The surface that this 93-residue minibinder covered on its target, a diadenosine tetraphosphate hydrolase from Actinomycetes, was made of a helix near the end of the chain, part of a second helix, and a short strand with an adjoining loop. Much of it was nonpolar, with charged side chains along its border. The structures described here were computed, and each effect reflects a model's assessment of the interface, with nothing measured.

The target sequence was: MCHLDRAPDDTVVFRDDDWACEIAPGFEVPGWYFLRLRRHALGWGGLEERELKSFGPLVQELMAALGLAFDAPARYLMTFGEAYPHFHAVITVRTDDIPPESRSGNILALRESLVDRDAAVARVPGVRAALAAVLTAGRP

The starting binder was: SKIKIRDVGDVKIITAPEELSPEELAKIVAKEFGVDEEKIKEAIKIILSKGKVFEPSEDNPFVLIRGRTPDGSIRYAVFRGIEEVIKKIEALQ

Folding the sequences together gives this model.
Amino acid sequence: MCHLDRAPDDTVVFRDDDWACEIAPGFEVPGWYFLRLRRHALGWGGLEERELKSFGPLVQELMAALGLAFDAPARYLMTFGEAYPHFHAVITVRTDDIPPESRSGNILALRESLVDRDAAVARVPGVRAALAAVLTAGRP
Amino acid sequence: SKIKIRDVGDVKIITAPEELSPEELAKIVAKEFGVDEEKIKEAIKIILSKGKVFEPSEDNPFVLIRGRTPDGSIRYAVFRGIEEVIKKIEALQ
């Protein structure tokens, strides 16, 4: 599962040595991504110091990028690890068209109704551009 | 002391603990994009001397954006300057 592919992939927002952000099988909803630790680790307690220290800043940058790319007033981060114990976070945008009863912890209940792989893949270039812009904000 | 590279599609984000020389940056860019190091070094020197985004040309196809991370590291975003990508990045800033 830990294949290191340096070539661009149409489902991948970014990869570095420690993390990958990508559309996951079964979760192909526009604006939904897995932030996956590339090294196999189980739960929060399995993270190395470098990984733990990079997680917060990376999430901050990614959430800003998603807010811009989707004009999304809210973004969620969820960690579970029961079905897929390899450490990862599920990240979703919350746009205004999401009904109030499906927001917060209920948003994943919309998964099957919102899955659209072609639409999800089509949004990846815009997310990449937003992330590149966020990462370079504060130009000298 | 460690240089980190993050791939954001066709954009390479290079984070270094301190400013890279044109030679160091050229070596990384040449490796990551598969281009001749000596040719790209002169382009990088020109881009860095201006201190901001440089529009691509046939003689220099790259855009380089330099900034700082909150912890004081230096960050470079490097990509081939295609108009569509530049427009998307500018529209979001």

In the starting model, the binder's first strand met the target's strand, with a backbone hydrogen bond from binder Asp7 to target Arg15. The binder's other strands and its last helix lay against the target helix running from Pro125 to Thr136. Each step applied one or more swaps to the best design so far and was compared with it.

The first step changed arginine 6 to lysine and valine 53 to phenylalanine. Arg6, on the binder's first strand, had packed against the target's Phe14 and Asp16 and formed salt bridges with Asp16 and Glu61, while Val53 sat in a loop with no steady target contact. The variant came out far behind in the prediction, and no reliable pose was found for it. Lysine keeps the charge but lacks the broad guanidinium group that can span two carboxylates. That may have mattered, although the new phenylalanine could also have contributed.

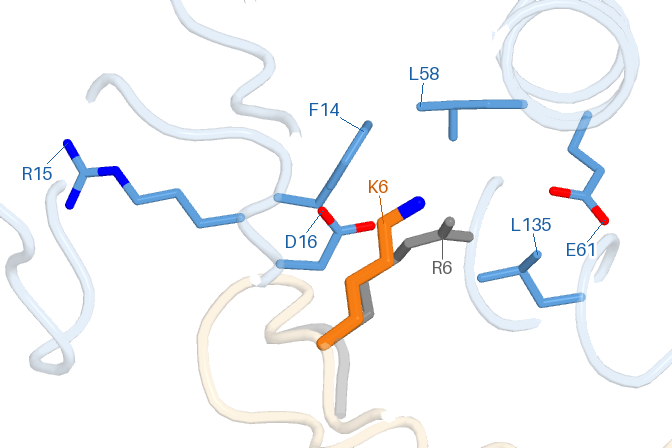
Arginine 6 to lysine, laid onto the earlier pose near target Phe14, Asp16 and Glu61, with the old side chain gray, the new one orange and target residues blue. Here and below, any dashes link polar atoms that lie close in one sampled model; the text goes by what most predictions agree on, which may be fewer bonds.

Next came lysine 4 to glutamate with arginine 66 to isoleucine. Lys4, on the binder's first strand, had been close to the like charge of target Arg50, and Arg66, on its third strand, had only grazed target Pro140. Predicted binding was sharply reduced. The model could not place this binder with confidence, so there were no new contacts to read. Reversing a charge beside Arg50 might have been expected to relieve repulsion, and the old contacts neither explained the loss nor showed which swap caused it.

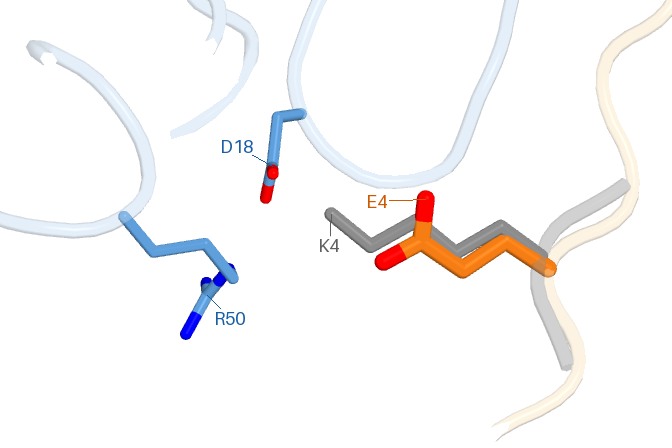
Lysine 4 to glutamate, laid onto the earlier pose, with target Asp18 and Arg50.

The binder's arginine 6 was then changed to histidine on its own, again replacing the side chain that linked target Asp16 and Glu61. This was predicted to be strongly deleterious, and the pose was once more uncertain. Histidine is shorter and mostly uncharged at neutral pH, so it probably could not sustain those salt bridges. With no companion swap, the loss could be assigned to position 6.

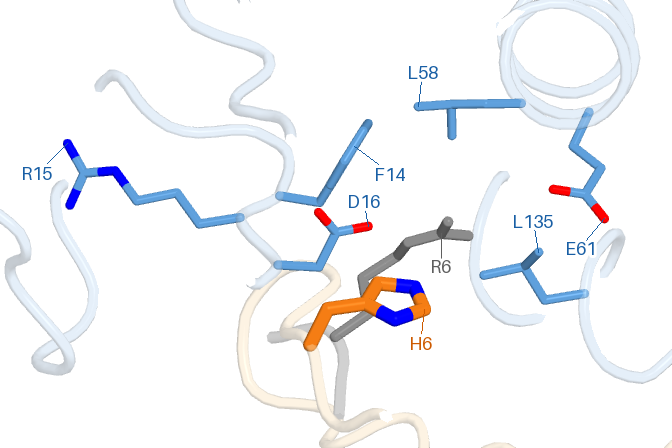
Arginine 6 to histidine, laid onto the earlier pose, with target Phe14, Asp16 and Glu61.

In the binder's last helix, leucine 92 was changed to valine. The leucine had rested on target Leu68, Ala130 and Ala133, where the two target helices met. Predicted binding was essentially unchanged, and the starting design was retained. Valine packed against target Ala129, Ala130 and Ala133 but fell short of Leu68, and the binder's Lys88, Ile89 and Gln93 lost contacts along the same helix. The patch apparently tolerated a smaller nonpolar group.

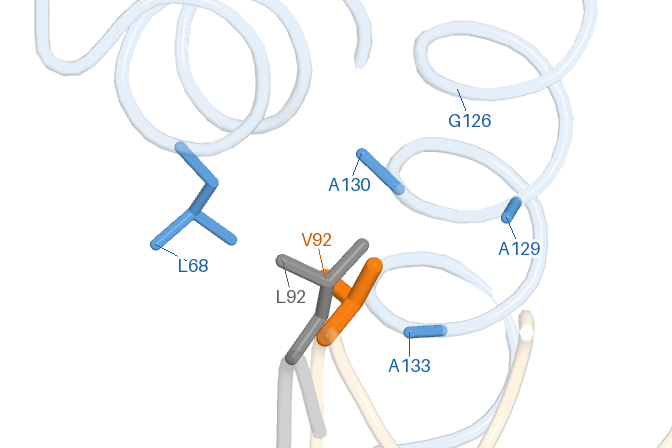
Leucine 92 to valine, with target Leu68, Ala129, Ala130 and Ala133.

The following step paired valine 8 to leucine with isoleucine 82 to threonine. Val8, in the loop after the binder's first strand, had packed on target Phe14, Arg128 and Leu131, whereas Ile82, in another loop, had no lasting contact with the target. The pair came out ahead in the prediction and was carried forward. Leu8 kept the valine's partners, reached target Ala132 and made a backbone hydrogen bond to Arg128, although the binder's Val11, Lys88 and Ile89 each gave up some packing. Thr82 stayed clear of the target. A fuller fit between the target's strand and helix was the likelier explanation, but the swaps were not tested separately.

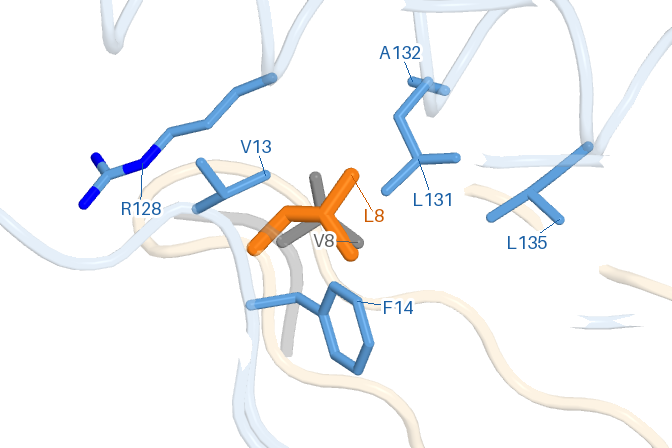
Valine 8 to leucine, with target Phe14, Arg128, Leu131 and Ala132.

On that background, the binder's leucine 92, now resting on target Ala129 and Ala130, was changed to phenylalanine. Predicted binding improved, making this the best design so far. The ring kept those contacts and extended to target Leu68, Ala69 and Gly126, and binder Val11 regained its packing on Ala132. Glycine and alanine leave shallow, open spaces on a helix surface, and a broad ring probably covered this one more completely than leucine or valine could.

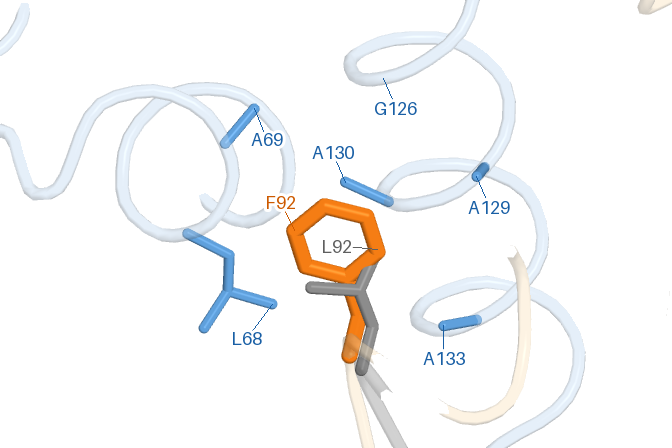
Leucine 92 to phenylalanine, with target Leu68, Ala69, Gly126, Ala129 and Ala130.

Glutamate 90 to lysine reversed a charge in the same binder helix, at a position that had made no steady contact with the target. The swap was predicted to be neutral and was not kept. Lysine found no partner either, which presumably left the interface indifferent to the sign of this charge.

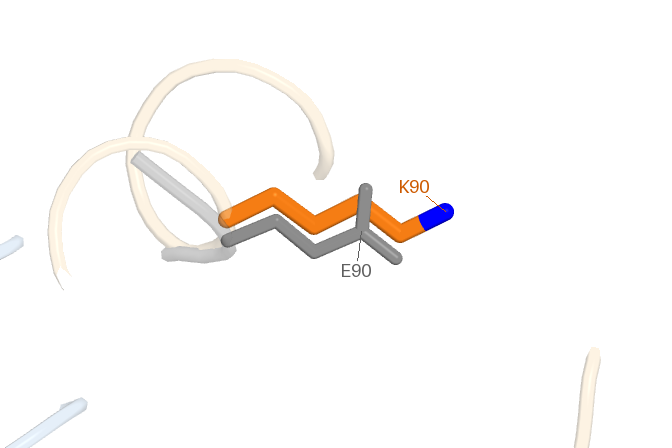
Glutamate 90 to lysine, with no target residue near enough to be drawn.

Near the start of that helix, glutamate 83, also out of regular contact with the target, was changed to proline. The variant came out level in the prediction and was set aside. Proline likewise stayed off the target. It disrupts the middle of a helix but is often accepted in the first turn, which may be why it was tolerated.

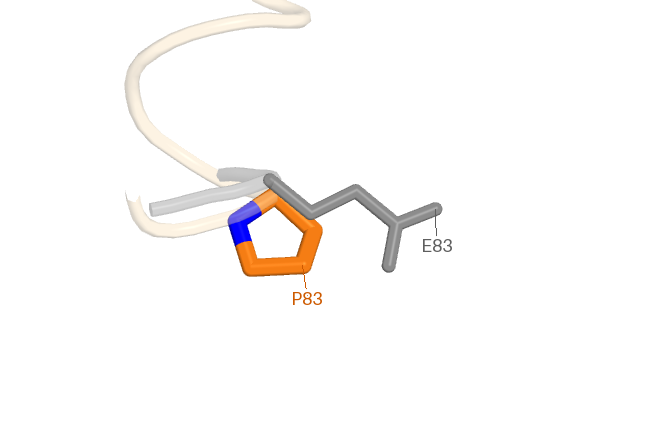
Glutamate 83 to proline, with no target residue within drawing range.

The next step combined arginine 75 to glutamine with phenylalanine 92 to tyrosine. Arg75, on the binder's fourth strand, had formed a salt bridge with target Glu61 and packed on Leu135, and Phe92 had covered the patch around target Leu68 and Ala130. Predicted binding was reduced, and both swaps were dropped. Gln75 lost the salt bridge and only brushed target Leu135 and Arg139. Tyr92 kept all the phenylalanine's contacts, while binder Gln93 gained packing on target Ala133 and a hydrogen bond to Thr136. The missing charge pair was the more evident cause, though a cost from placing a hydroxyl on a nonpolar patch could not be excluded.

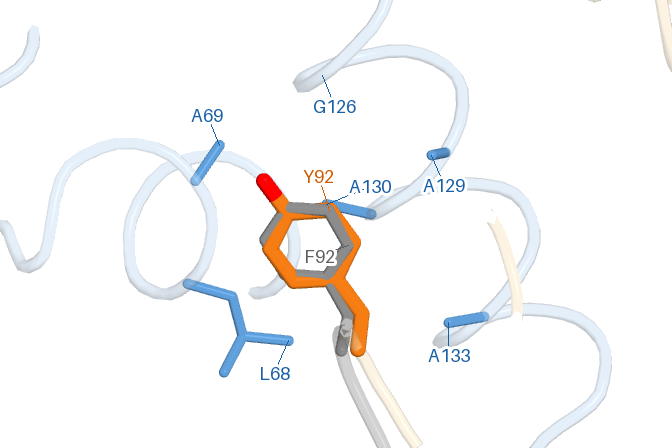
Phenylalanine 92 to tyrosine, with target Leu68, Ala69, Gly126, Ala129 and Ala130.

Isoleucine 13 to valine and isoleucine 65 to leucine were made together, on the binder's second and third strands. Ile13 had packed on target Leu135, and Ile65 on Thr136. The combination was predicted to be beneficial and became the best design so far. Each new side chain kept its predecessor's partner, and binder Val11 lost its packing on target Ala132. The contacts did not account for the gain. A subtler fit against the end of the target helix was possible, but neither swap could be credited alone.

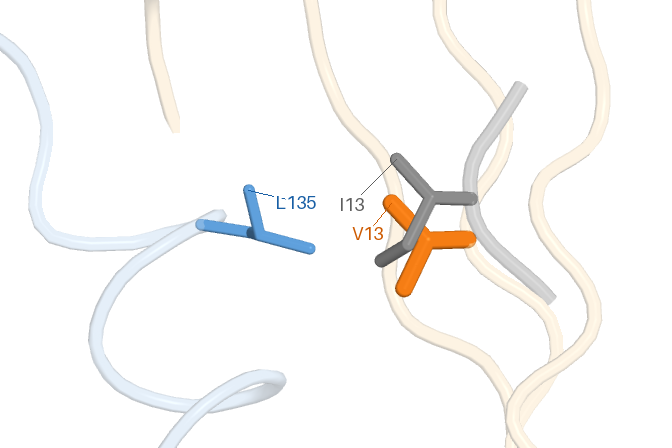
Isoleucine 13 to valine, with target Leu135.

Isoleucine 86 to valine trimmed a side chain in the binder's last helix that had no persistent target contact. Predicted binding stayed about the same, and isoleucine was retained. The valine also lay outside the interface, so the missing methyl group probably mattered little to the target.

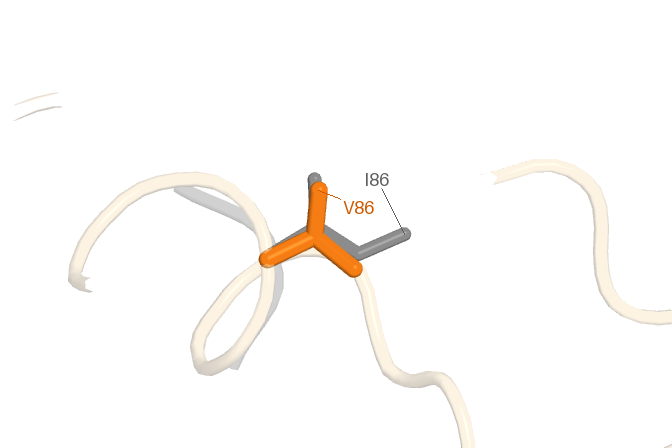
Isoleucine 86 to valine, with no target residue close enough to show.

On the binder's fourth strand, tyrosine 76, which had barely reached target Thr136, was changed to valine. The prediction put the variant on a par with the best design so far, and it was not adopted. Valine made the same marginal contact, suggesting that the ring had contributed little to the interface.

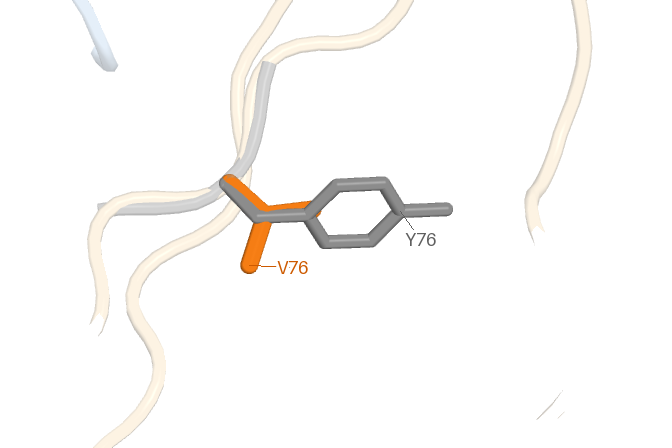
Tyrosine 76 to valine, with no target residue near enough to appear.

Lysine 88 to tyrosine replaced a residue in the binder's last helix that had packed on target Pro125. This variant fell far behind in the prediction and was discarded. The tyrosine lay on target Gly126 and Ala129, and binder Phe92 lost its contact with Ala129. The two rings, one helical turn apart, may have competed for the same shallow surface, although that modest rearrangement did not fully explain so large a loss.

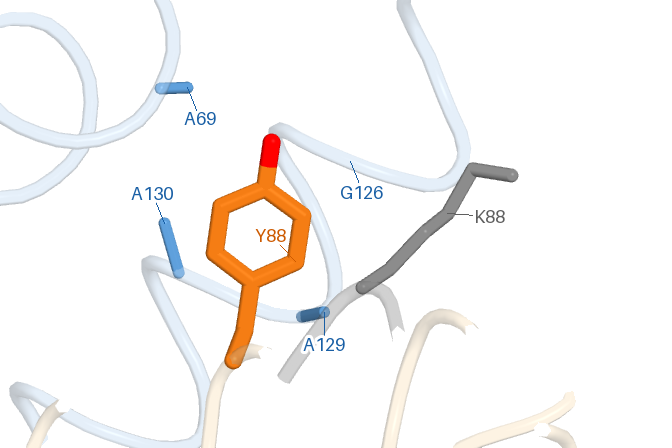
Lysine 88 to tyrosine, with the old binder laid onto the new pose beside target Gly126, Ala129 and Ala130.

Arginine 6 to glutamine was then tried with alanine 77 to glycine. Binder Arg6 had still packed on target Phe14 and bridged Asp16 and Glu61, while Ala77, on the fourth strand, had lightly touched target Ala132 and Thr136. Predicted binding was greatly reduced, and the pair was rejected. The binder shifted, leaving Gln6 only skimming target Phe14 and Leu135, with Gly77 as marginal as the alanine had been. The backbone bond from binder Asp7 to target Arg15 disappeared, as did the salt bridge from Arg75 to Glu61 and the packing of Leu8 on Ala132. Binder Asp10 and Val11 picked up contacts around target Arg128, evidently without compensating. As with histidine, losing the arginine seemed to remove an anchor, though the glycine may have added to the damage.

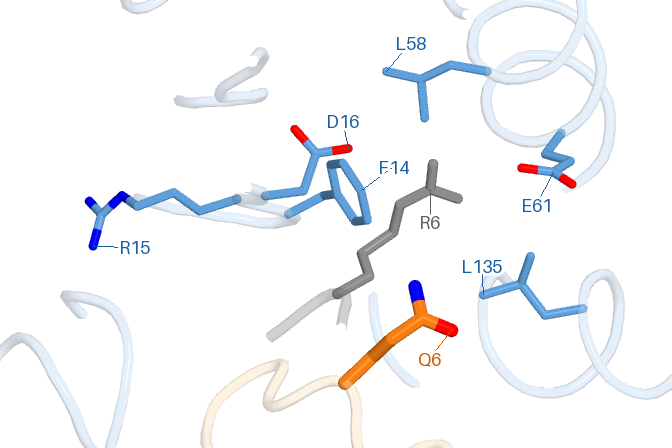
Arginine 6 to glutamine, with target Phe14, Asp16, Glu61 and Leu135.

Alanine 77 to glycine was also made alone, removing the binder methyl group that had grazed target Ala132 and Thr136. It was predicted to be deleterious, though less so than the preceding pair, and alanine stayed. Gly77 kept only a faint contact with Thr136, while binder Val11 regained packing on Ala132. Glycine may have loosened the strand or left a small cavity. The comparison suggested that both swaps had contributed to the previous loss.

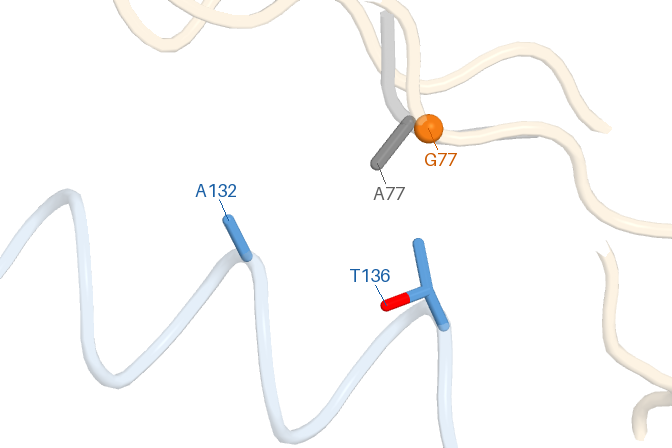
Alanine 77 to glycine, with target Ala132 and Thr136.

Valine 11 to isoleucine lengthened a side chain on the binder's second strand that had been only just touching target Ala132. It came out ahead in the prediction and was carried forward. Ile11 packed on both Ala132 and Arg128, and the neighboring binder Asp10 formed a salt bridge with Arg128. Isoleucine keeps the branched shape that suits a strand, and its extra carbon probably closed a gap that valine had bridged only in some of the models.

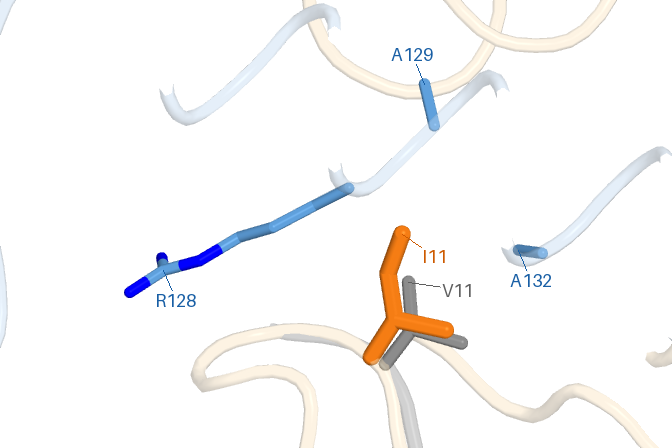
Valine 11 to isoleucine, with target Arg128, Ala129 and Ala132.

Isoleucine 5 to valine was then combined with glutamate 90 to lysine. Ile5, on the binder's first strand, had been in slight contact with target Arg15 and Asp16, and Glu90 had made no steady contact. The pair was predicted to be neutral, and neither swap was kept. Val5 touched the same residues just as lightly and Lys90 remained unpartnered, consistent with both side chains being peripheral.

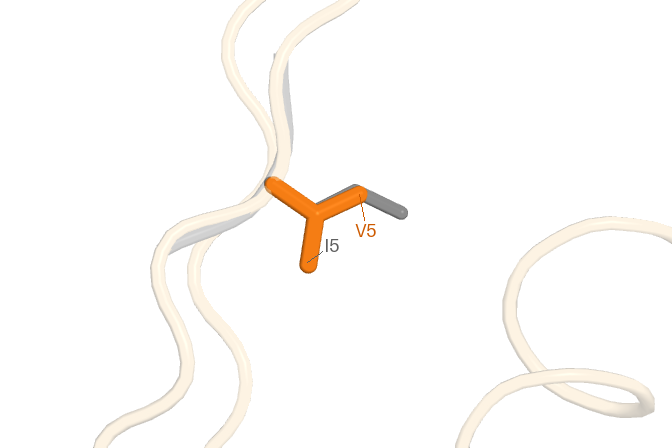
Isoleucine 5 to valine, with no target residue close enough to be drawn.

The best design overall carried Leu8, Ile11, Val13, Leu65, Thr82 and Phe92. It came out far ahead of the starting binder in the prediction, with a confidently modelled interface.

Its sequence was: SKIKIRDLGDIKVITAPEELSPEELAKIVAKEFGVDEEKIKEAIKIILSKGKVFEPSEDNPFVLLRGRTPDGSIRYAVFRGTEEVIKKIEAFQ

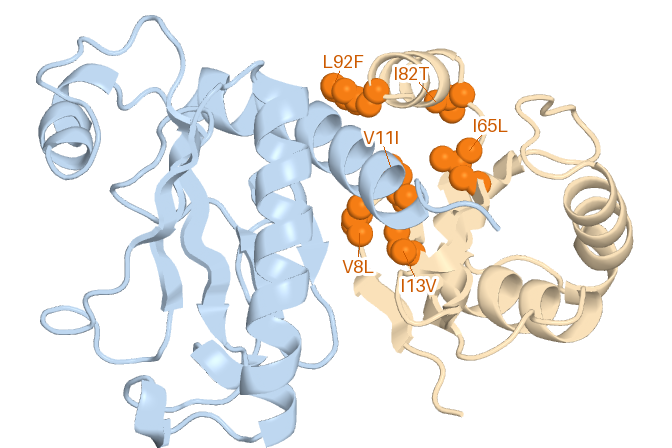
The final complex, with the target pale blue, the binder pale orange and the side chains that differ from the start as orange spheres.

The predictions favored a binder that held this target through charged anchors beside a closely fitted nonpolar surface. Arginine at binder position 6 engaged target Asp16 and Glu61, next to the backbone pairing of Asp7 with target Arg15, and every variant lacking it fell far behind. Arginine at 75 also paired with Glu61, though the evidence for it came from a double swap. Along the target helix, the favored binder residues were leucine at 8 against Phe14 and Leu131, isoleucine at 11 against Arg128 and Ala132 with Asp10 supplying a salt bridge, and phenylalanine at 92 over the shallow patch around Leu68 and Ala130. Valine at 13 and leucine at 65, favored as a pair, covered target Leu135 and Thr136.

The changes to avoid, according to the same predictions, were replacing Arg6, putting tyrosine at 88, reducing Ala77 to glycine, and combining glutamate at 4 with isoleucine at 66. The swaps tried at binder positions 5, 76, 83, 86 and 90, which hardly met the target, made little difference. The clearest modelled gains came from slightly larger nonpolar side chains where the target left room, with the arginine anchors intact.